Interviewer: The target is single-stranded DNA-binding protein.

Target sequence: MNKIAATGRVVADAELRFTAAGDPIASFRLASDVGFGDKKTTNWFACQIWGKRGEALAPHLTKGQQVTVFGQLTLREWTNKDGVKAISPDIRVDEIELQGGKQSTAPAKDGGSAPFHVTDEMIPF

Starting minibinder: SDYQERYLKSMMRNINKHRAEVEEAEARGDPDAEEMRQELAALEEWYNYNKQLYEEEMAEEQQ

A model of the two together, with the target as the first chain:
């Protein structure tokens, strides 16, 4: 048994899929950075949110959305299309927080940008 | 099932969009292009894994 907490950004819009029994699963990749500067590395987690929560959250888990996930980590070995063994760091998500809101549509200003309002969306439990 | 096929097609559409963005960034020498290529690789790995599971299920159903 383990518990992982990982902060990062959604790499591409979350995809909703269903099991043979019809249970929904929201799936997305999470880019989670560790370290600083030249020593920064990125962990590419495969996150899944099961059930009605996953179905309700999927439309909000769009590319670039910052999140924090809490759940159980599994390191799953599989063989990729090139016949090479790979390890997928999978998180079955128990809890998730959406920490960023959308910025304005265009960064058209010189220099830095002023903070815009940040929207945290409440999720049903 | 139809849902599994639609899921795979949706993932491939997202991968194709991402790939186009990566290729453009590489062509212009964008310093972020390497990270964007790694993002694409992560998406492709997830797609290939799910496709492999789907094909294994279909093969088992035919036995």
């Amino acid at each position: 048994m383990n518990k992982i907490a990982a902060t990062g950004r959604v790499v591409a819009d979350a995809e909703l899929r269903f099991t043979a029994a019809g249970d929904p699963i929201a799936s997305f990749r999470l880019a989670s950075d560790v370290g600083f500067g030249d020593k920064k590395t990125t962990n590419w987690f495969a996150c899944q949110i099961w059930g009605k929560r996953g179905e309700a959250l999927a439309p909000h888990l769009t590319k670039g959305q910052q999140v924090t996930v809490f759940g159980q980590l599994t390191l799953r070995e599989w063989t990729n299309k090139d016949g090479v063994k790979a390890i997928s760091p999978d998180i079955r998500v128990d809890e998730i927080e959406l920490q960023g809101g959308k910025q304005s549509t265009a960064p058209a200003k010189d220099g830095g940008s002023a903070p815009f309002h940040v929207t945290d969306e409440m999720i049903p439990f | 099932s139809d849902y599994q096929e639609r899921y795979l097609k949706s993932m491939m559409r997202n991968i194709n969009k991402h790939r186009a963005e990566v290729e453009e960034a590489e062509a212009r020498g964008d310093p972020d292009a390497e990270e964007m290529r790694q993002e694409l690789a992560a998406l492709e790995e997830w797609y290939n894994y799910n496709k492999q599971l789907y094909e294994e299920e279909m093969a088992e159903e035919q036995q």

Designer: No experiment stands behind these structures or binding outcomes; all are predictions.

Interviewer: Should the first trial, M11L+E39Q+L43M, be considered a downgrade from the starting design?

Designer: Yes, a predicted downgrade. The binder changes hydrophobic side chains at 11 in helix 1 and 43 in helix 2, and loses a charge at 39, also in helix 2. Neither version docks convincingly, so contacts cannot explain the result. The starting design remains the incumbent.

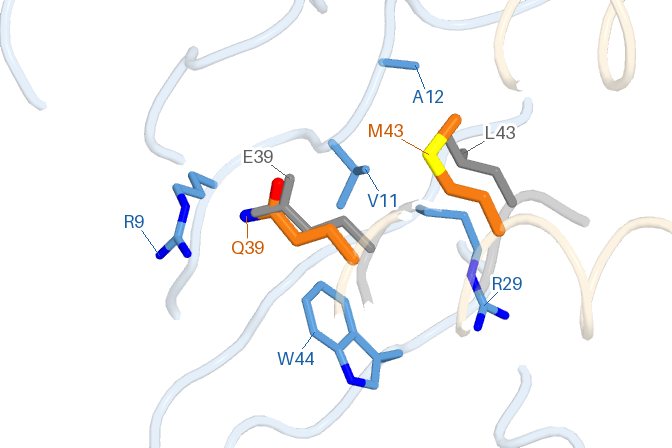
E39Q+L43M near target R9, V11, A12 and W44, with old side chains gray, new ones orange and target residues blue. Only one of the repeated predictions is pictured each time, with dashes for its possible hydrogen bonds; a bond that most other predictions lack is treated as absent in the text.

Interviewer: Does Y7E+N14R+Q52H bind more tightly or more loosely than the incumbent?

Designer: Neither; it is predicted to bind about as well, though it does find a pose. In helix 1, binder E7 lies against target E15 and R17, while binder R14 forms salt bridges with target D13 and E15. In helix 2, binder H52 rests on target W78. These contacts bring no net gain, and the incumbent stays.

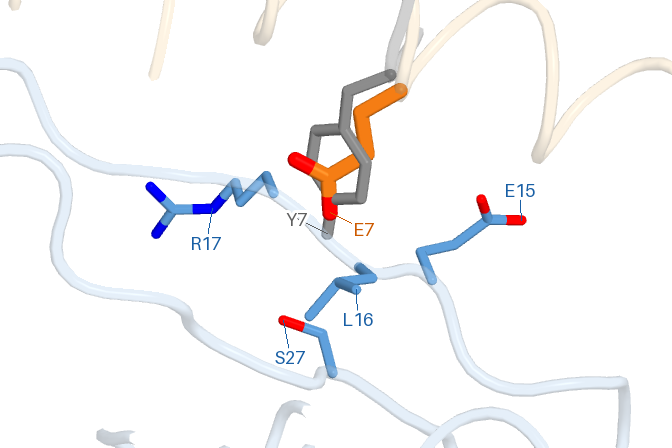
Y7E beside target E15, L16, R17 and S27.

Interviewer: If the incumbent acquires R6A+N14D, which way does binding move?

Designer: Downward, in the prediction. Binder helix 1 loses a positive charge and gains a negative one, but with no reliable placement on the target, neither can be blamed.

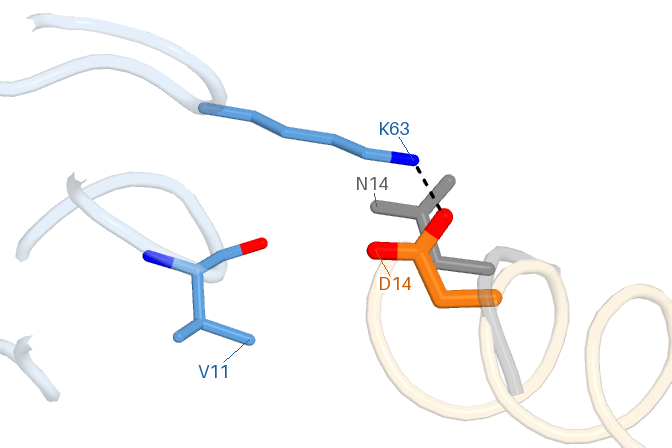
N14D with target V11 and K63, the old binder laid onto the new pose.

Interviewer: Is N14F+E39D a downgrade?

Designer: Yes, as computed. An aromatic ring replaces an amide in binder helix 1, and an acid shortens in helix 2. The docking stays uncertain, leaving no contacts to interpret.

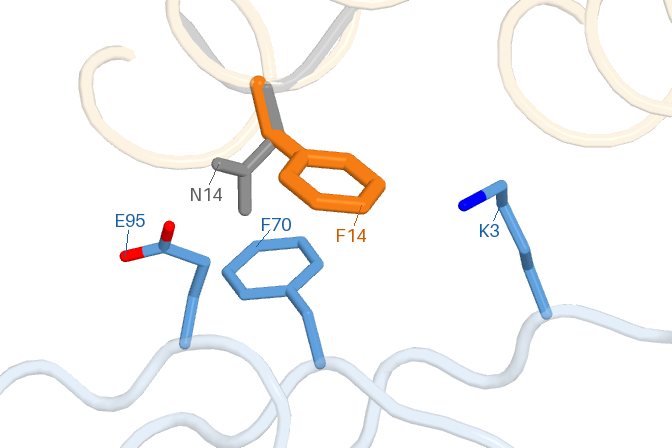
N14F with target K3, F70 and E95, the old binder superimposed on the new pose.

Interviewer: Does E35R+A42L+N50E tighten or loosen binding?

Designer: Neither; predicted binding is about level. A pose emerges, with all three mutations in helix 2. Binder L42 meets target W44, a natural hydrophobic pairing, but binder R35 sits near the equally positive target R9, and binder E50 has no lasting partner. Repulsion may offset the packing. The incumbent stays.

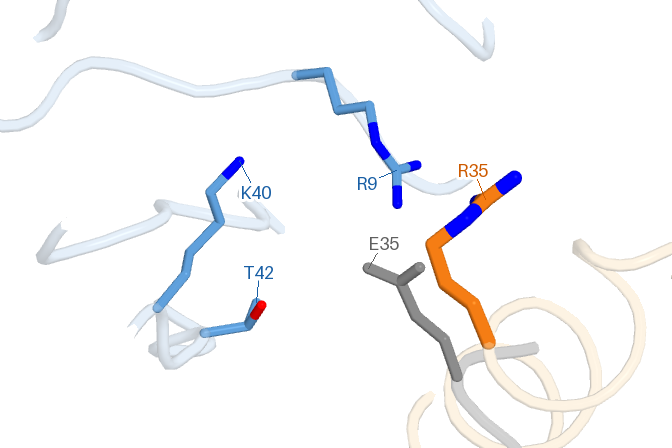
E35R among target R9, K40 and T42.

Interviewer: Suppose the incumbent takes N14S+E39K. Where does binding go?

Designer: Downward, by prediction. Binder position 14 gets a smaller polar side chain and 39 reverses its charge. No dependable pose shows which matters.

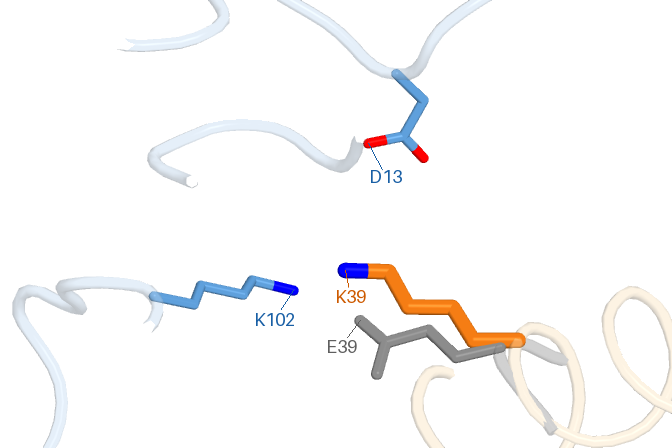
E39K with target D13 and K102, the old binder laid onto the new pose.

Interviewer: Should Q4A+A42G+L43D count as a downgrade?

Designer: Yes, a predicted one. Besides trimming a side chain in helix 1, it puts glycine and aspartate together in helix 2. Both are poor helix formers and might unsettle the binder, but the docking is too uncertain to offer an explanation.

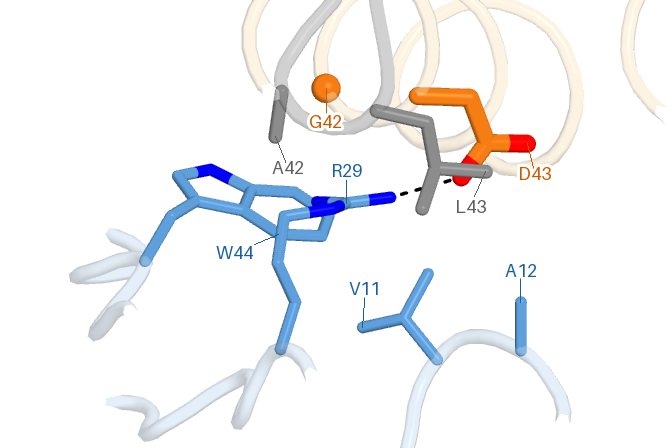
A42G+L43D near target V11, A12, R29 and W44.

Interviewer: Is binding tighter or looser with E21F+L43A+Y49H?

Designer: Looser, as modelled. The binder trades an acid for a ring in helix 1, and two bulky side chains shrink in helix 2. It still finds no settled position, so the cause is unclear.

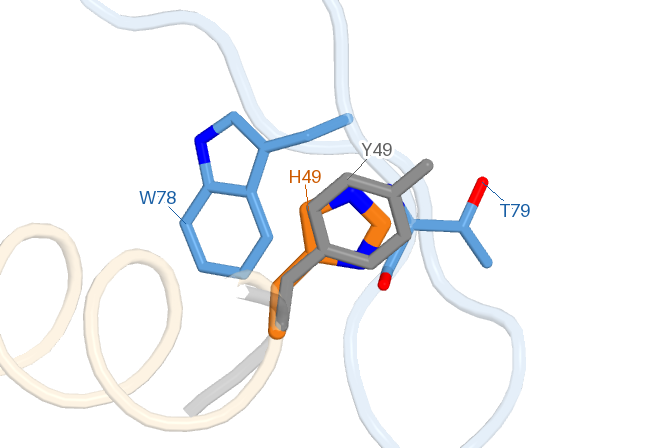
Y49H with target W78 and T79, the old binder superimposed on the new pose.

Interviewer: Which direction would E45D+Y49F move binding?

Designer: Downward, the prediction says. Both are conservative mutations in binder helix 2, shortening an acid and removing a hydroxyl. There are no trustworthy contacts to account for the decline.

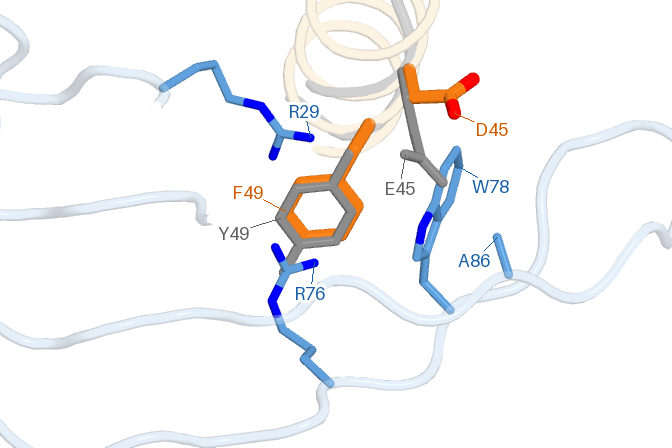
E45D+Y49F near target R29, R76, W78 and A86.

Interviewer: Would you call M11F+E39L a downgrade?

Designer: Yes, on the computed result. The binder gains a ring at 11 and swaps an acid for a hydrocarbon at 39, but the added hydrophobic surface yields no credible docking.

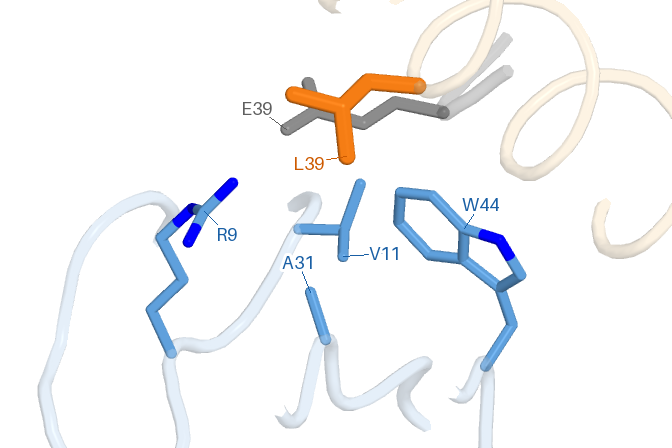
E39L near target R9, V11, A31 and W44.

Interviewer: Does E21A+E35Q+E39N hold the target more tightly or more loosely?

Designer: More loosely, by prediction. Three negative charges disappear across the binder's two helices. That might weaken attraction to basic target residues, but the pose remains unresolved.

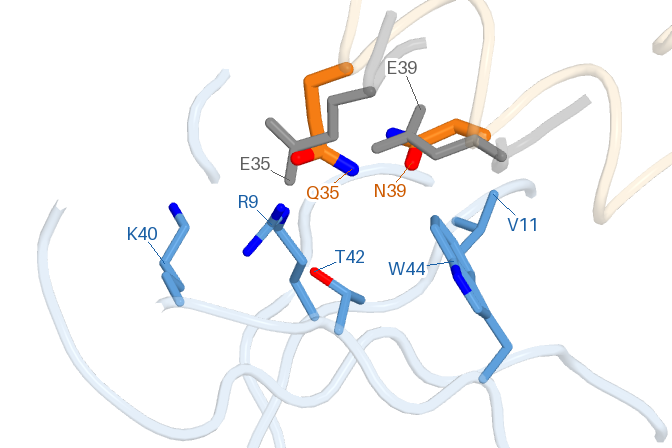
E35Q+E39N near target R9, V11, K40, T42 and W44.

Interviewer: If the incumbent gains E35R+L43W+N48L, which way does binding go?

Designer: Downward, as computed. Binder helix 2 becomes bulkier and more positive, without docking reliably. Every variant replacing binder L43 has fared worse, though always with other mutations alongside.

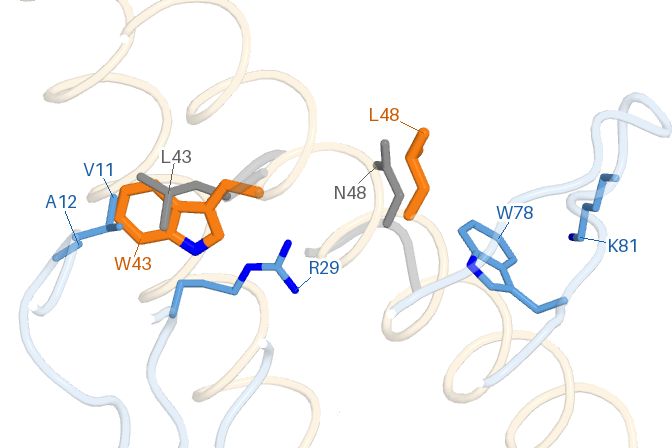
L43W+N48L near target V11, A12, R29, W78 and K81.

Interviewer: Is W46D+N48A a downgrade?

Designer: No, a predicted upgrade, and the new incumbent. Where the starting design had no clear pose, helix 2 now sets binder D46 against target R29 in a salt bridge, while binder A48 just grazes target W78. A small acid plausibly complements that arginine better than a bulky tryptophan, although the two mutations are not tested separately.

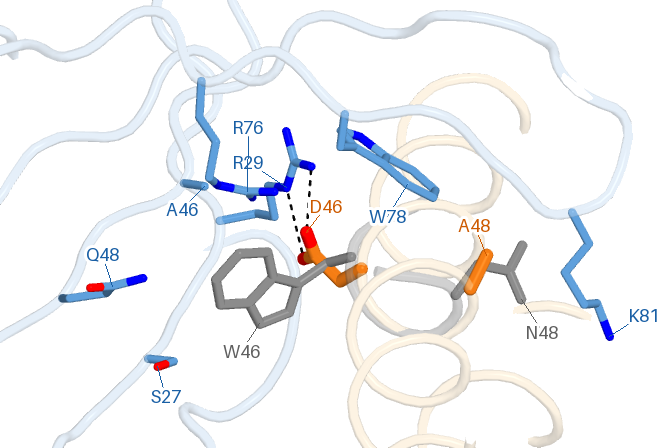
W46D+N48A with target S27, R29, R76, W78 and K81.

Interviewer: Does S10G+A42S bind more tightly or more loosely than this incumbent?

Designer: More loosely, in the model. In helix 1, binder S10 hydrogen-bonds to target E15, whereas glycine only brushes it. In helix 2, binder S42 keeps alanine's packing against target R29 and W44 and adds a backbone hydrogen bond with R29. Binder N14 also gains contact with target A12, and binder H18 with target V11, so the contacts alone do not explain the loss. A hydroxyl may be costly to bury beside tryptophan. Neither mutation is kept.

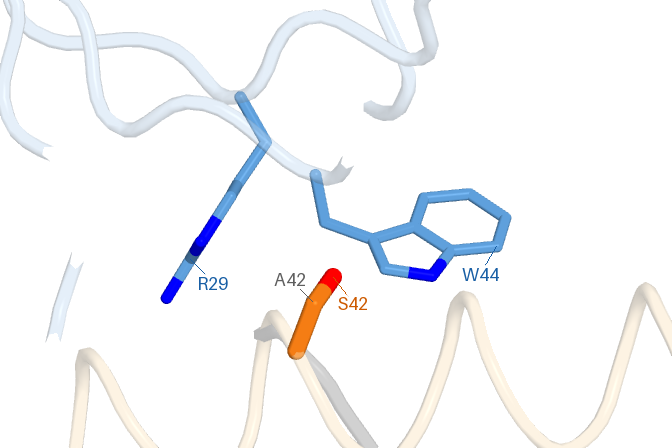
A42S beside target R29 and W44.

Interviewer: Where would Y7F+K9R+E39D take binding?

Designer: Upward, by prediction, and all three carry forward. Binder F7 lies against target E15 and R17 as the tyrosine did, and binder position 9, also in helix 1, has no consistent contact before or after. Binder D39 retains glutamate's salt bridge to target R9 and its contact with target V11, but now hydrogen-bonds to target W44 instead of simply resting against it. Elsewhere, binder N14 gains a hydrogen bond to the backbone of target D13, and binder E35 a salt bridge to target K40.

The shorter acid may be better placed between arginine and tryptophan. However, E39D fared worse alongside N14F in the starting design, so any benefit probably depends on context.

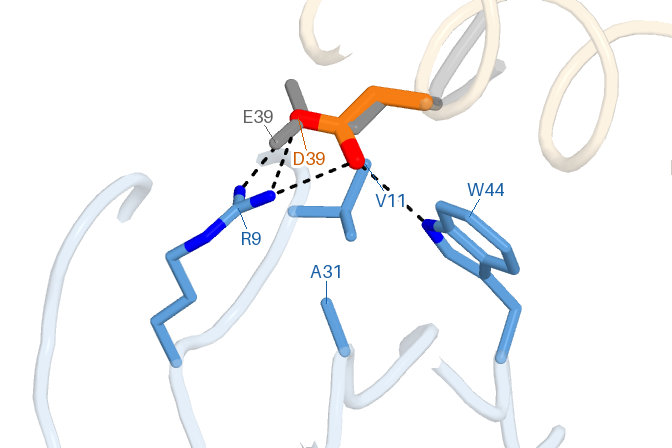
E39D among target R9, V11, A31 and W44.

Interviewer: Should S10G+M11L+E61A be considered a downgrade?

Designer: No, a computed upgrade, which becomes the incumbent. Binder G10 again gives up the hydrogen bond to target E15, binder L11 leans on that residue as methionine did, and position 61, at the end of helix 2, stays out of steady contact. Meanwhile binder F7 extends its contacts to target L16 and S27, perhaps because helix 1 seats differently. S10G and M11L each appeared in a losing variant earlier, so neither is an assured gain alone.

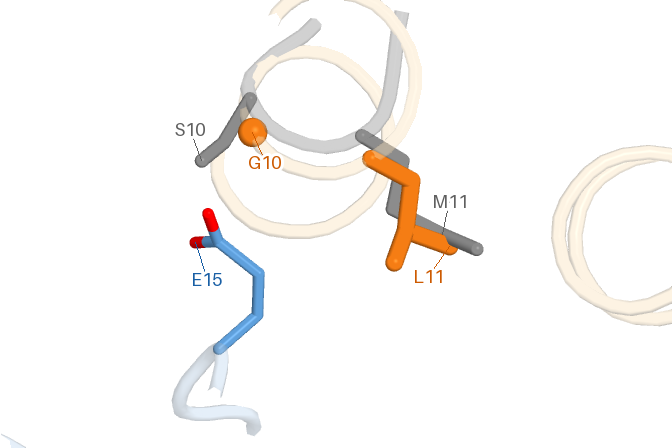
S10G+M11L beside target E15.

Interviewer: Is binding tighter or looser with H18Q+E35M?

Designer: Tighter, as predicted, and both mutations are kept. In helix 1, binder H18 rested against target V11 and K63; glutamine instead hydrogen-bonds to K63. In helix 2, binder E35 made salt bridges with target R9 and K40 but sat near the acidic target D33. Methionine gives up those charge interactions and settles against target T42 and W44. Packing may be worth more than salt bridges on such a patch of mixed charge, though H18Q could equally supply the gain.

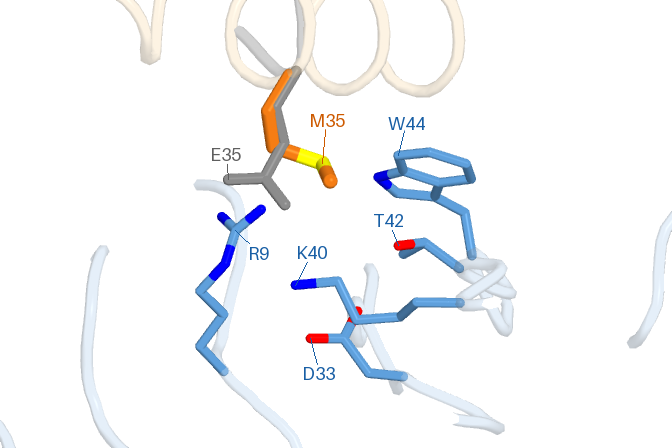
E35M among target R9, D33, K40, T42 and W44.

Interviewer: Which design is best overall?

Designer: This last incumbent, which is predicted to bind far better than the start and has a confidently modelled interface.

Final sequence: SDYQERFLRGLMRNINKQRAEVEEAEARGDPDAEMMRQDLAALEEDYAYNKQLYEEEMAEAQQ

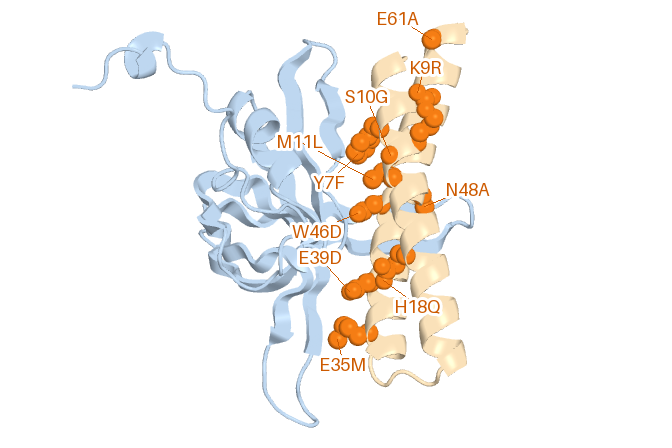
The final complex, with the target pale blue, the binder pale orange and side chains that differ from the start as orange spheres.

Interviewer: What does this target want from a binder?

Designer: The predictions favor acids facing its arginines, with hydrophobic packing close by. In helix 2, binder E45 and D46 pair with target R29, and binder D39 links target R9 and W44. Binder M35, Q38 and the small A42 surround that tryptophan, while binder L43 covers target V11 and A12. Farther along, the ring of binder Y49 lies against target R76 and W78, binder Q52 hydrogen-bonds to the backbone of target T79 and K81, and binder E55 pairs with that lysine.

In helix 1, they favor rings at binder 3 and 7, against target F18 and the stretch from E15 to R17 respectively, with leucine at binder 11 against target E15. Polar residues complete the face: binder N14 hydrogen-bonds to target D13 and E15, and binder Q18 and E21 engage target K63.

They lean against removing the acid at binder 39, replacing L43, keeping tryptophan at 46, or putting serine at 42 or a positive charge at 35. Those cautions are tentative, since every trial combines mutations and many lack a reliable pose. Extra contacts alone do not ensure better predicted binding; the favored design matches charge and packing to each patch of the target.